The starting design was a 74-residue minibinder modelled against TeaD, a bacterial TRAP-T-associated universal stress protein. All structures and binding effects described here were computed, not measured.

Target: MRRVLVAFDGSEPSKKALEKVIKFSQKNSSIFVLYVIDEGEIKWPSRIDISLIWSGNIDELEKNMLEIHKEYANRILKQAESIAKKNKRKVKTICEIGFPPDKIVEVAERLKCDLIAVGSTSRLAFEFILGSVAQKVVLKSKIPVLVVKQS

Starting design: QVLVFDDPDVDILSLPVKDENGEWVKVNAFLDFDKPPRVLGPDSPTFRAAYEKAKEVLGAEVIDSVPVRFRLAN

Backbone model:
Amino acid sequence: MRRVLVAFDGSEPSKKALEKVIKFSQKNSSIFVLYVIDEGEIKWPSRIDISLIWSGNIDELEKNMLEIHKEYANRILKQAESIAKKNKRKVKTICEIGFPPDKIVEVAERLKCDLIAVGSTSRLAFEFILGSVAQKVVLKSKIPVLVVKQS
Amino acid sequence: QVLVFDDPDVDILSLPVKDENGEWVKVNAFLDFDKPPRVLGPDSPTFRAAYEKAKEVLGAEVIDSVPVRFRLAN
């Protein structure tokens, strides 16, 4: 039996990773599709005093930003469901909050996955600033990792 | 030693396996799904363990149907 976690962000590399897993998975395999909301995009760093520019409740501001990101995550995960449906496969979609490489490995371990699948590239801005999620997942994971080519 | 095929158009399967000393190492399997099967790289206990792990993960039919090269990760 195979339990596979696919890291999915709606990019073409992540779509190719999902399609590859669907193509090679056995009919009785469990396919989990994970979107990670990057908490660095919603949290206000504690060492920055936002009271200099914001008079409202910081906790409420972060809650509103989270709901926006959750709505986006839902749209992305529906794309994954559409891909699976076109290939007559079922997937289980998951949304988590955290740092994507850490959360991908953590969720795969929690779900007892025997494979993690990622695309070979991330978005250009993300790669420029933070490097590749795929590289960090490969470095951190004790679970086999399939890095699916772009082409 | 492992023969390296430097082709950016291959998938990479990262495989945690135990080496001859019982230490965890990572072996990269480079999978060319666009080419017919061929045997690459020297036979070693570590690469044989990686081959068996790859078959467990992706299935023997998949692994034995494509060219696979093994290389220790740095």

The binder laid its first strand alongside a target strand, with backbone hydrogen bonds from binder I12 and S14 to target V147 and V145. Binder L13 rested against target L146, while binder L15, P16 and V57 gathered around target P144. Nearby, binder F33 and V62 covered F24 on a target helix. Binder D11 and D34 formed salt bridges with target K20 and K149, respectively.

Each variant was made from the current lead, initially this design, and compared with it. Edits always refer to binder residues.

## Variant 1: K26->I

K26->I, in the second strand, came out far behind in the prediction. The lysine had donated hydrogen bonds to the backbone of target V138, L139 and S141, where a helix ends. Isoleucine offered only nonpolar contact with V138, and the binder's D34 salt bridge also disappeared. Exposed carbonyls at a helix end suit a positive donor, which probably explains why added packing elsewhere did not compensate.

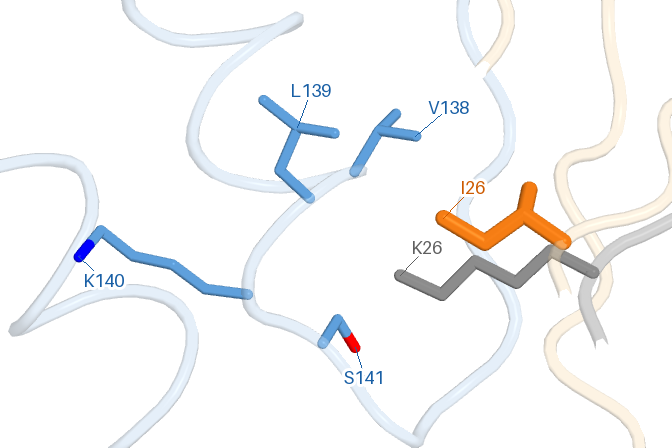
K26->I near target V138, L139, K140 and S141, with the old side chain gray, the new one orange and target residues blue. Here and below, any dashes link polar atoms that lie close in one sampled model; the discussion ignores those that don't recur across predictions.

## Variant 2: L13->W and L58->Q

Together, L13->W and L58->Q were computed to be strongly unfavorable. L13 had lain against target L146, while L58, in the first helix, only grazed target L115. The variant could not be placed reliably, so neither its new contacts nor each edit's share of the loss could be read.

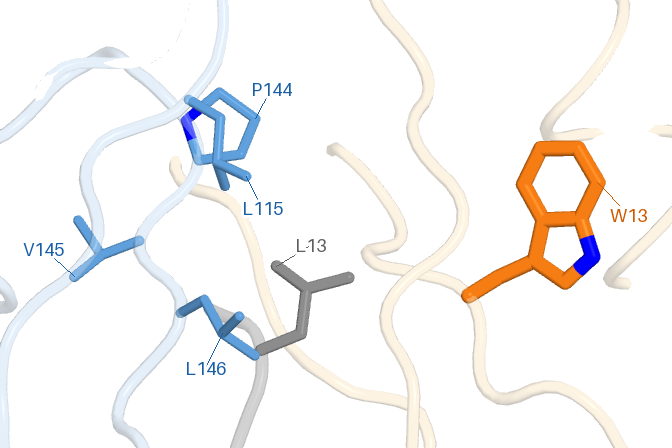
L13->W, laid onto the earlier design's pose, with target L115, P144, V145 and L146.

## Variant 3: F33->L

The loop edit F33->L came out behind. Leucine still touched target F24 and also reached K20, and binder L3 gained contact with target V138. A smaller aliphatic group may have covered the F24 ring less well, though the contacts alone did not explain the loss.

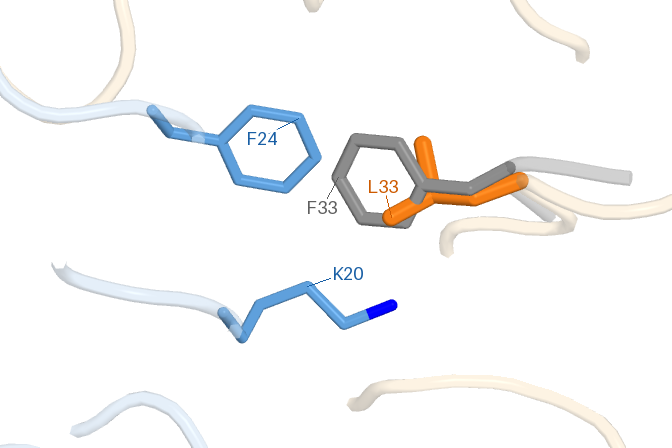
F33->L beside target K20 and F24.

## Variant 4: L13->W

On its own, L13->W fell far behind in the prediction. Leucine's contact with target L146 gave way to an uncertain binding position. This edit was therefore enough to cause a loss like that of variant 2, plausibly because tryptophan was too bulky for the space beside the paired strands.

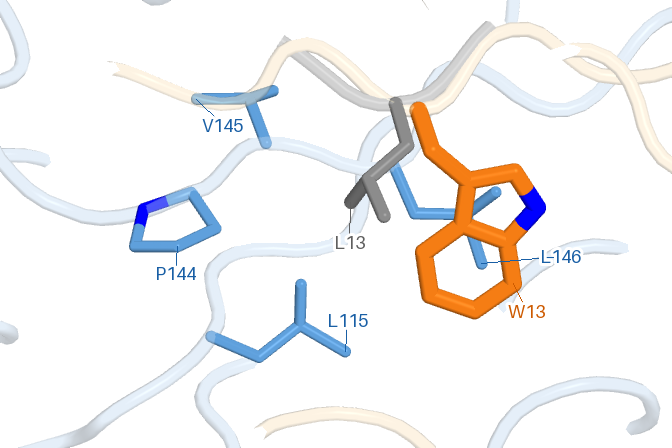
L13->W with target L115, P144, V145 and L146.

## Variant 5: L13->I and L58->Y

Combining L13->I with L58->Y was also computed to be highly unfavorable. No dependable arrangement replaced the original contacts with target L146 and L115. Isoleucine branches closer to the backbone than leucine, and tyrosine is larger, so either could have spoiled the fit.

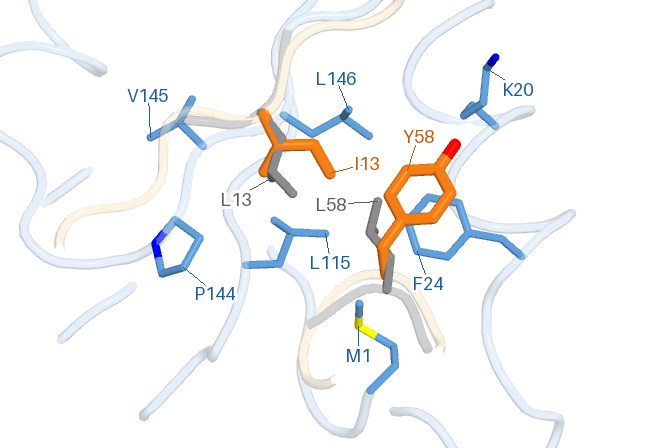
L58->Y and L13->I with target M1, K20, F24, L115, P144, V145 and L146.

## Variant 6: V2->A and S14->V

V2->A with S14->V came out ahead in the prediction and became the current lead. Position 2 had no persistent target contact before or after. Valine at 14 kept serine's backbone bond to target V145 and its contact with V138. Valine favors strands and suits a nonpolar neighbor, making it a plausible source of the gain, although it was not tested alone.

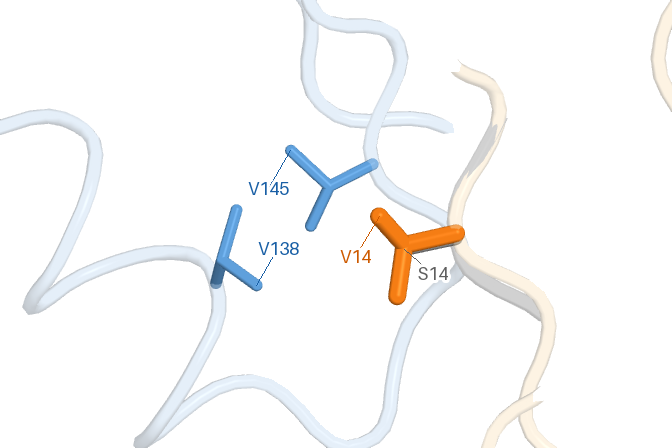
S14->V beside target V138 and V145.

## Variant 7: D9->N and I12->L

D9->N and I12->L left the prediction essentially unchanged and were not kept. In the current lead, loop residue D9 formed a salt bridge with target R123 and a backbone hydrogen bond to K149; neutral asparagine merely brushed K149 and S151. Leucine at 12 preserved the strand pairing and added packing against target V147. The changes may have offset each other, or each may have mattered little.

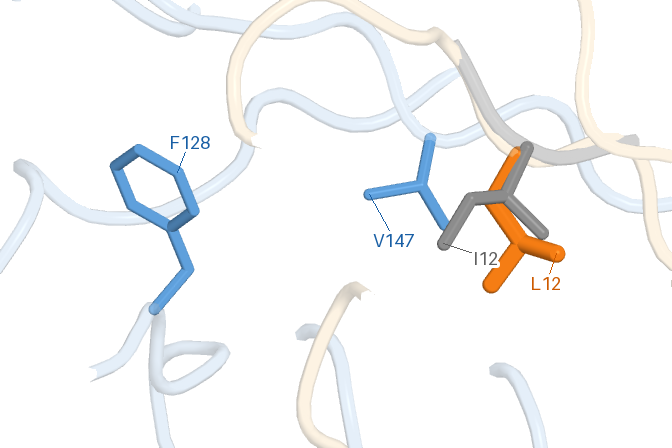
I12->L near target F128 and V147.

## Variant 8: Q1->A, K53->E and E56->P

The set Q1->A, K53->E and E56->P was computed to be very unfavorable. Q1 had made no lasting contact, and helix residues K53 and E56 only skimmed target P144 and M1, yet the variant had no trustworthy placement. Proline may have disrupted the helix next to binder V57, but the edits were not separated.

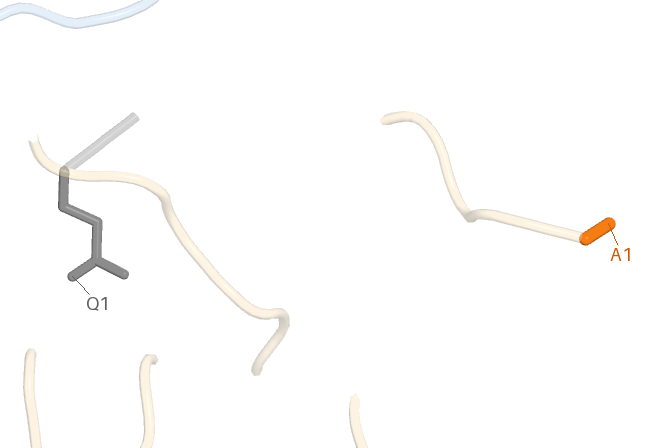
Q1->A, laid onto the earlier design's pose, with no target residue close enough to draw.

## Variant 9: D9->Q, I12->V and K53->F

With D9->Q, I12->V and K53->F, the design came out well behind. Its position on the target became uncertain. The edits removed the charge facing target R123, shortened a residue paired with V147 and put a large ring near P144; which mattered remained unresolved.

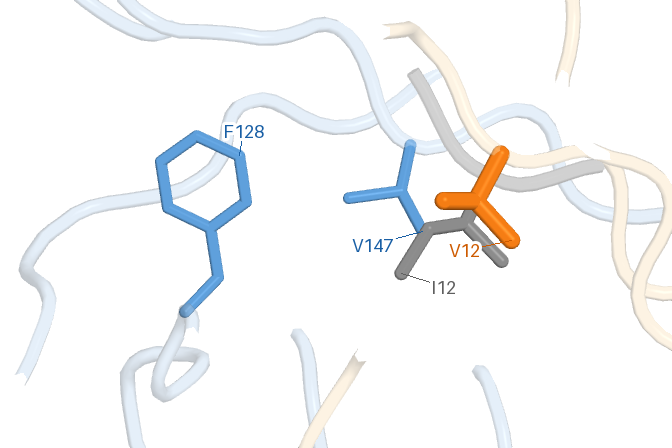
I12->V near target F128 and V147.

## Variant 10: D6->H, D11->S and L58->M

The prediction put D6->H, D11->S and L58->M far behind the current lead. Position 6 stayed free of stable contacts. Serine at 11 retained the hydrogen bond to the target K149 backbone but lost the salt bridge with K20. Methionine at 58 touched target L146 in place of M1, and binder V57 shifted its backbone bond from target M1 to R2. Both the lost charge pair and this rearrangement could have contributed.

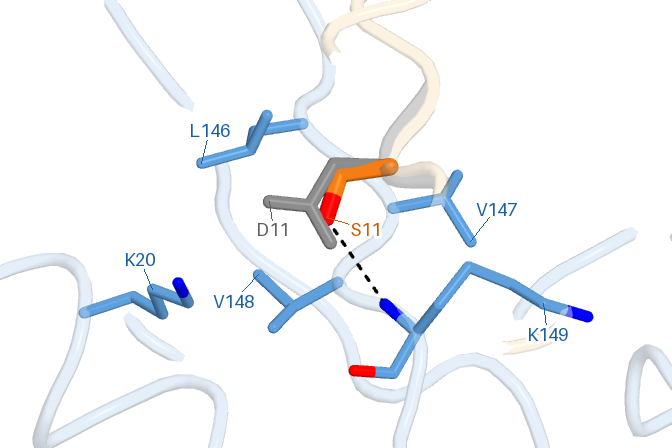
D11->S with target K20, L146, V147, V148 and K149.

## Variant 11: I12->L

I12->L alone was computed to be about neutral and was not adopted. The backbone bond to target V147 remained and packing there increased, while binder L58 lost contact with target M1. The position apparently accepted either isomer.

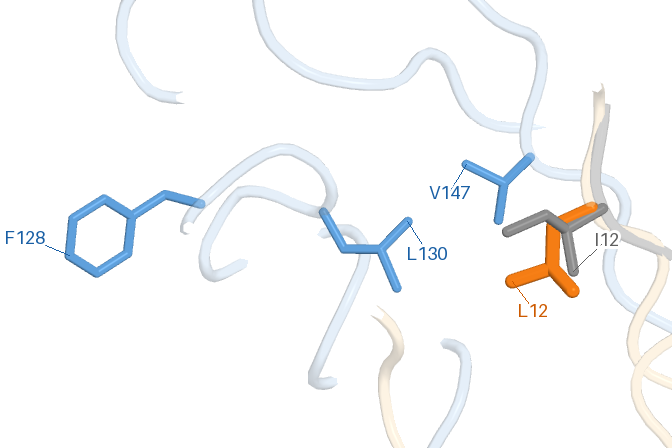
I12->L among target F128, L130 and V147.

## Variant 12: P67->S

P67->S, in the fourth strand, was computed to be favorable and was carried into the current lead. Neither residue consistently touched the target, and binder L58 lost contact with target M1, so the contacts did not explain the gain. Replacing proline restores a backbone NH and may have regularized the binder's strand.

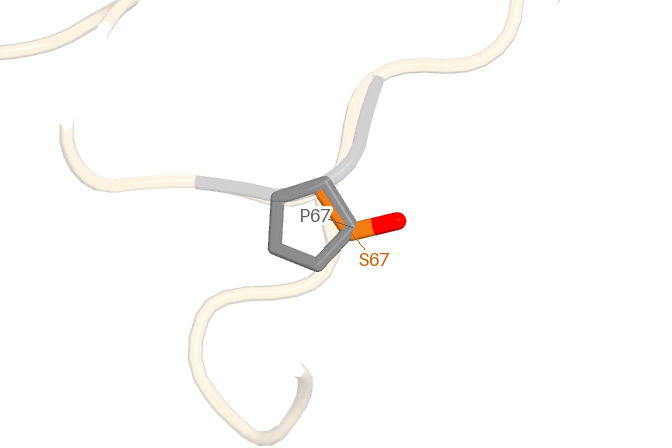
P67->S, with no target residue close enough to draw.

## Variant 13: I12->L and K53->A

I12->L plus K53->A came out level with the current lead, which was retained. Leucine again added contact with target V147, while alanine gave up lysine's glancing touch on P144. The long, charged side chain at 53 thus seemed dispensable.

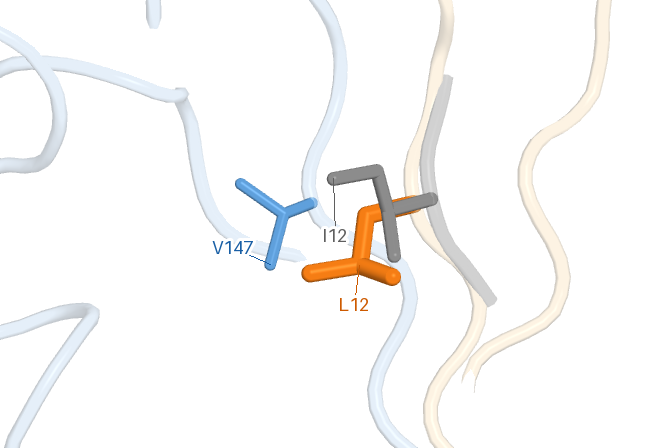
I12->L beside target V147.

## Variant 14: D11->E and L58->H

D11->E with L58->H proved strongly unfavorable in the computation. D11 had linked target K20 to the K149 backbone, and L58 had lightly touched target M1, F24 and L115; the variant yielded no reliable complex. Glutamate keeps the charge but lengthens the reach, while histidine brings polarity into largely nonpolar surroundings. Either might have been responsible.

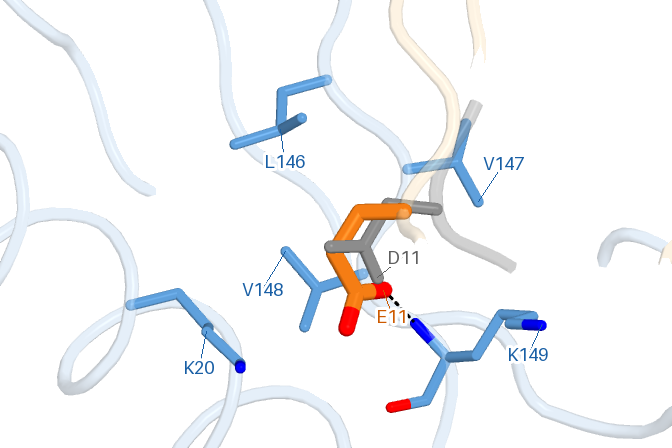
D11->E with target K20, L146, V147, V148 and K149.

## Variant 15: V10->A, I12->L and F33->E

V10->A, I12->L and F33->E came out ahead, and all entered the current lead. Position 10 still only grazed target K149, and L12 added its usual contact with V147. Glutamate at 33 kept touching target F24 while forming salt bridges with K20 and K23. Since I12->L had been neutral earlier, this charge pairing was an attractive explanation, though its effect was not isolated.

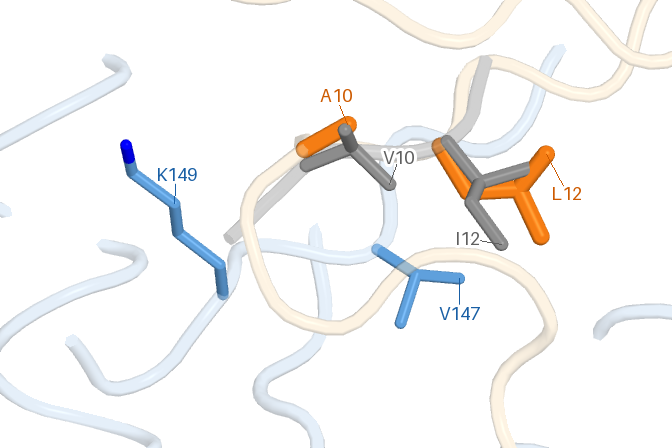
I12->L and V10->A near target V147 and K149.

## Variant 16: V4->D

V4->D made little difference to the prediction and was set aside. Valine had rested against target E127, whereas aspartate made no sustained contact, and binder F5 lost its contact with target V147. These contacts apparently contributed little, or their loss was offset.

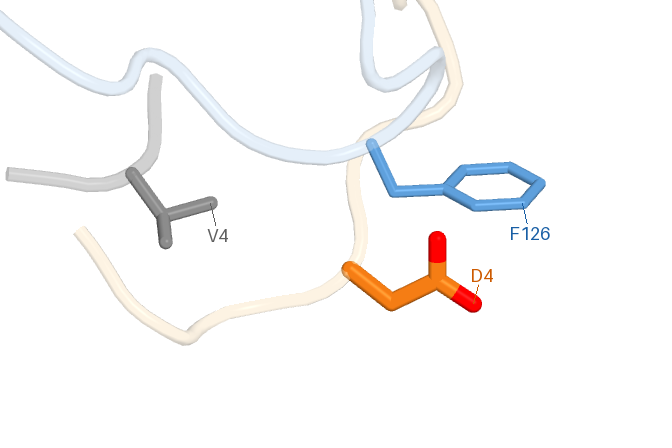
V4->D near target F126, with the old binder laid onto the new pose.

## Variant 17: F5->M and E33->I

The pair F5->M and E33->I was computed to be unfavorable. Loop residue F5 had nestled against target S120 and V147 and made a backbone bond with F128; methionine only lay against F128. Isoleucine at 33 lost the salt bridges and scarcely reached target K23 and F24. Both sites lost interactions, so neither could take the blame alone.

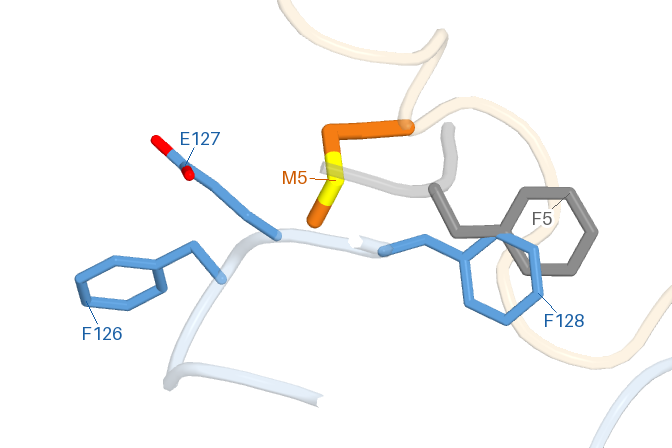
F5->M near target F126, E127 and F128, with the old binder laid onto the new pose.

## The resulting design

The best design was variant 15, carrying V2->A, V10->A, I12->L, S14->V, F33->E and P67->S. It came out far ahead of the start in the prediction, with a confidently modelled interface.

Final design: QALVFDDPDADLLVLPVKDENGEWVKVNAFLDEDKPPRVLGPDSPTFRAAYEKAKEVLGAEVIDSVSVRFRLAN

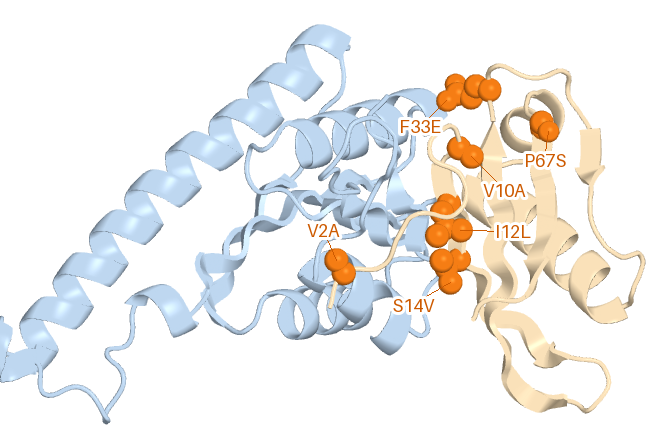
The whole final complex, with the target pale blue, the binder pale orange and side chains that differ from the start as orange spheres.

## What the target wants

The predictions favored a binder strand paired with target V145 and V147 and lined with moderate-sized nonpolar side chains: isoleucine or leucine at 12, leucine at 13 and probably valine at 14. Binder L15, P16 and V57 covered target P144, and binder L3 and F5 bonded to the backbone of target L130 and F128, although none of these binder residues was varied alone.

Around this core, the predictions favored lysine at binder 26, facing the backbone of target V138, L139 and S141. With less certainty, they favored aspartate at 11 and glutamate at 33, facing the lysines of the target helix.

They argued most clearly against tryptophan at 13 and isoleucine at 26, and also against leucine at 33 and proline at 67. Proline at 56 and every replacement of L58 appeared only in strongly unfavorable combinations, so they warrant caution without having been individually shown to hurt.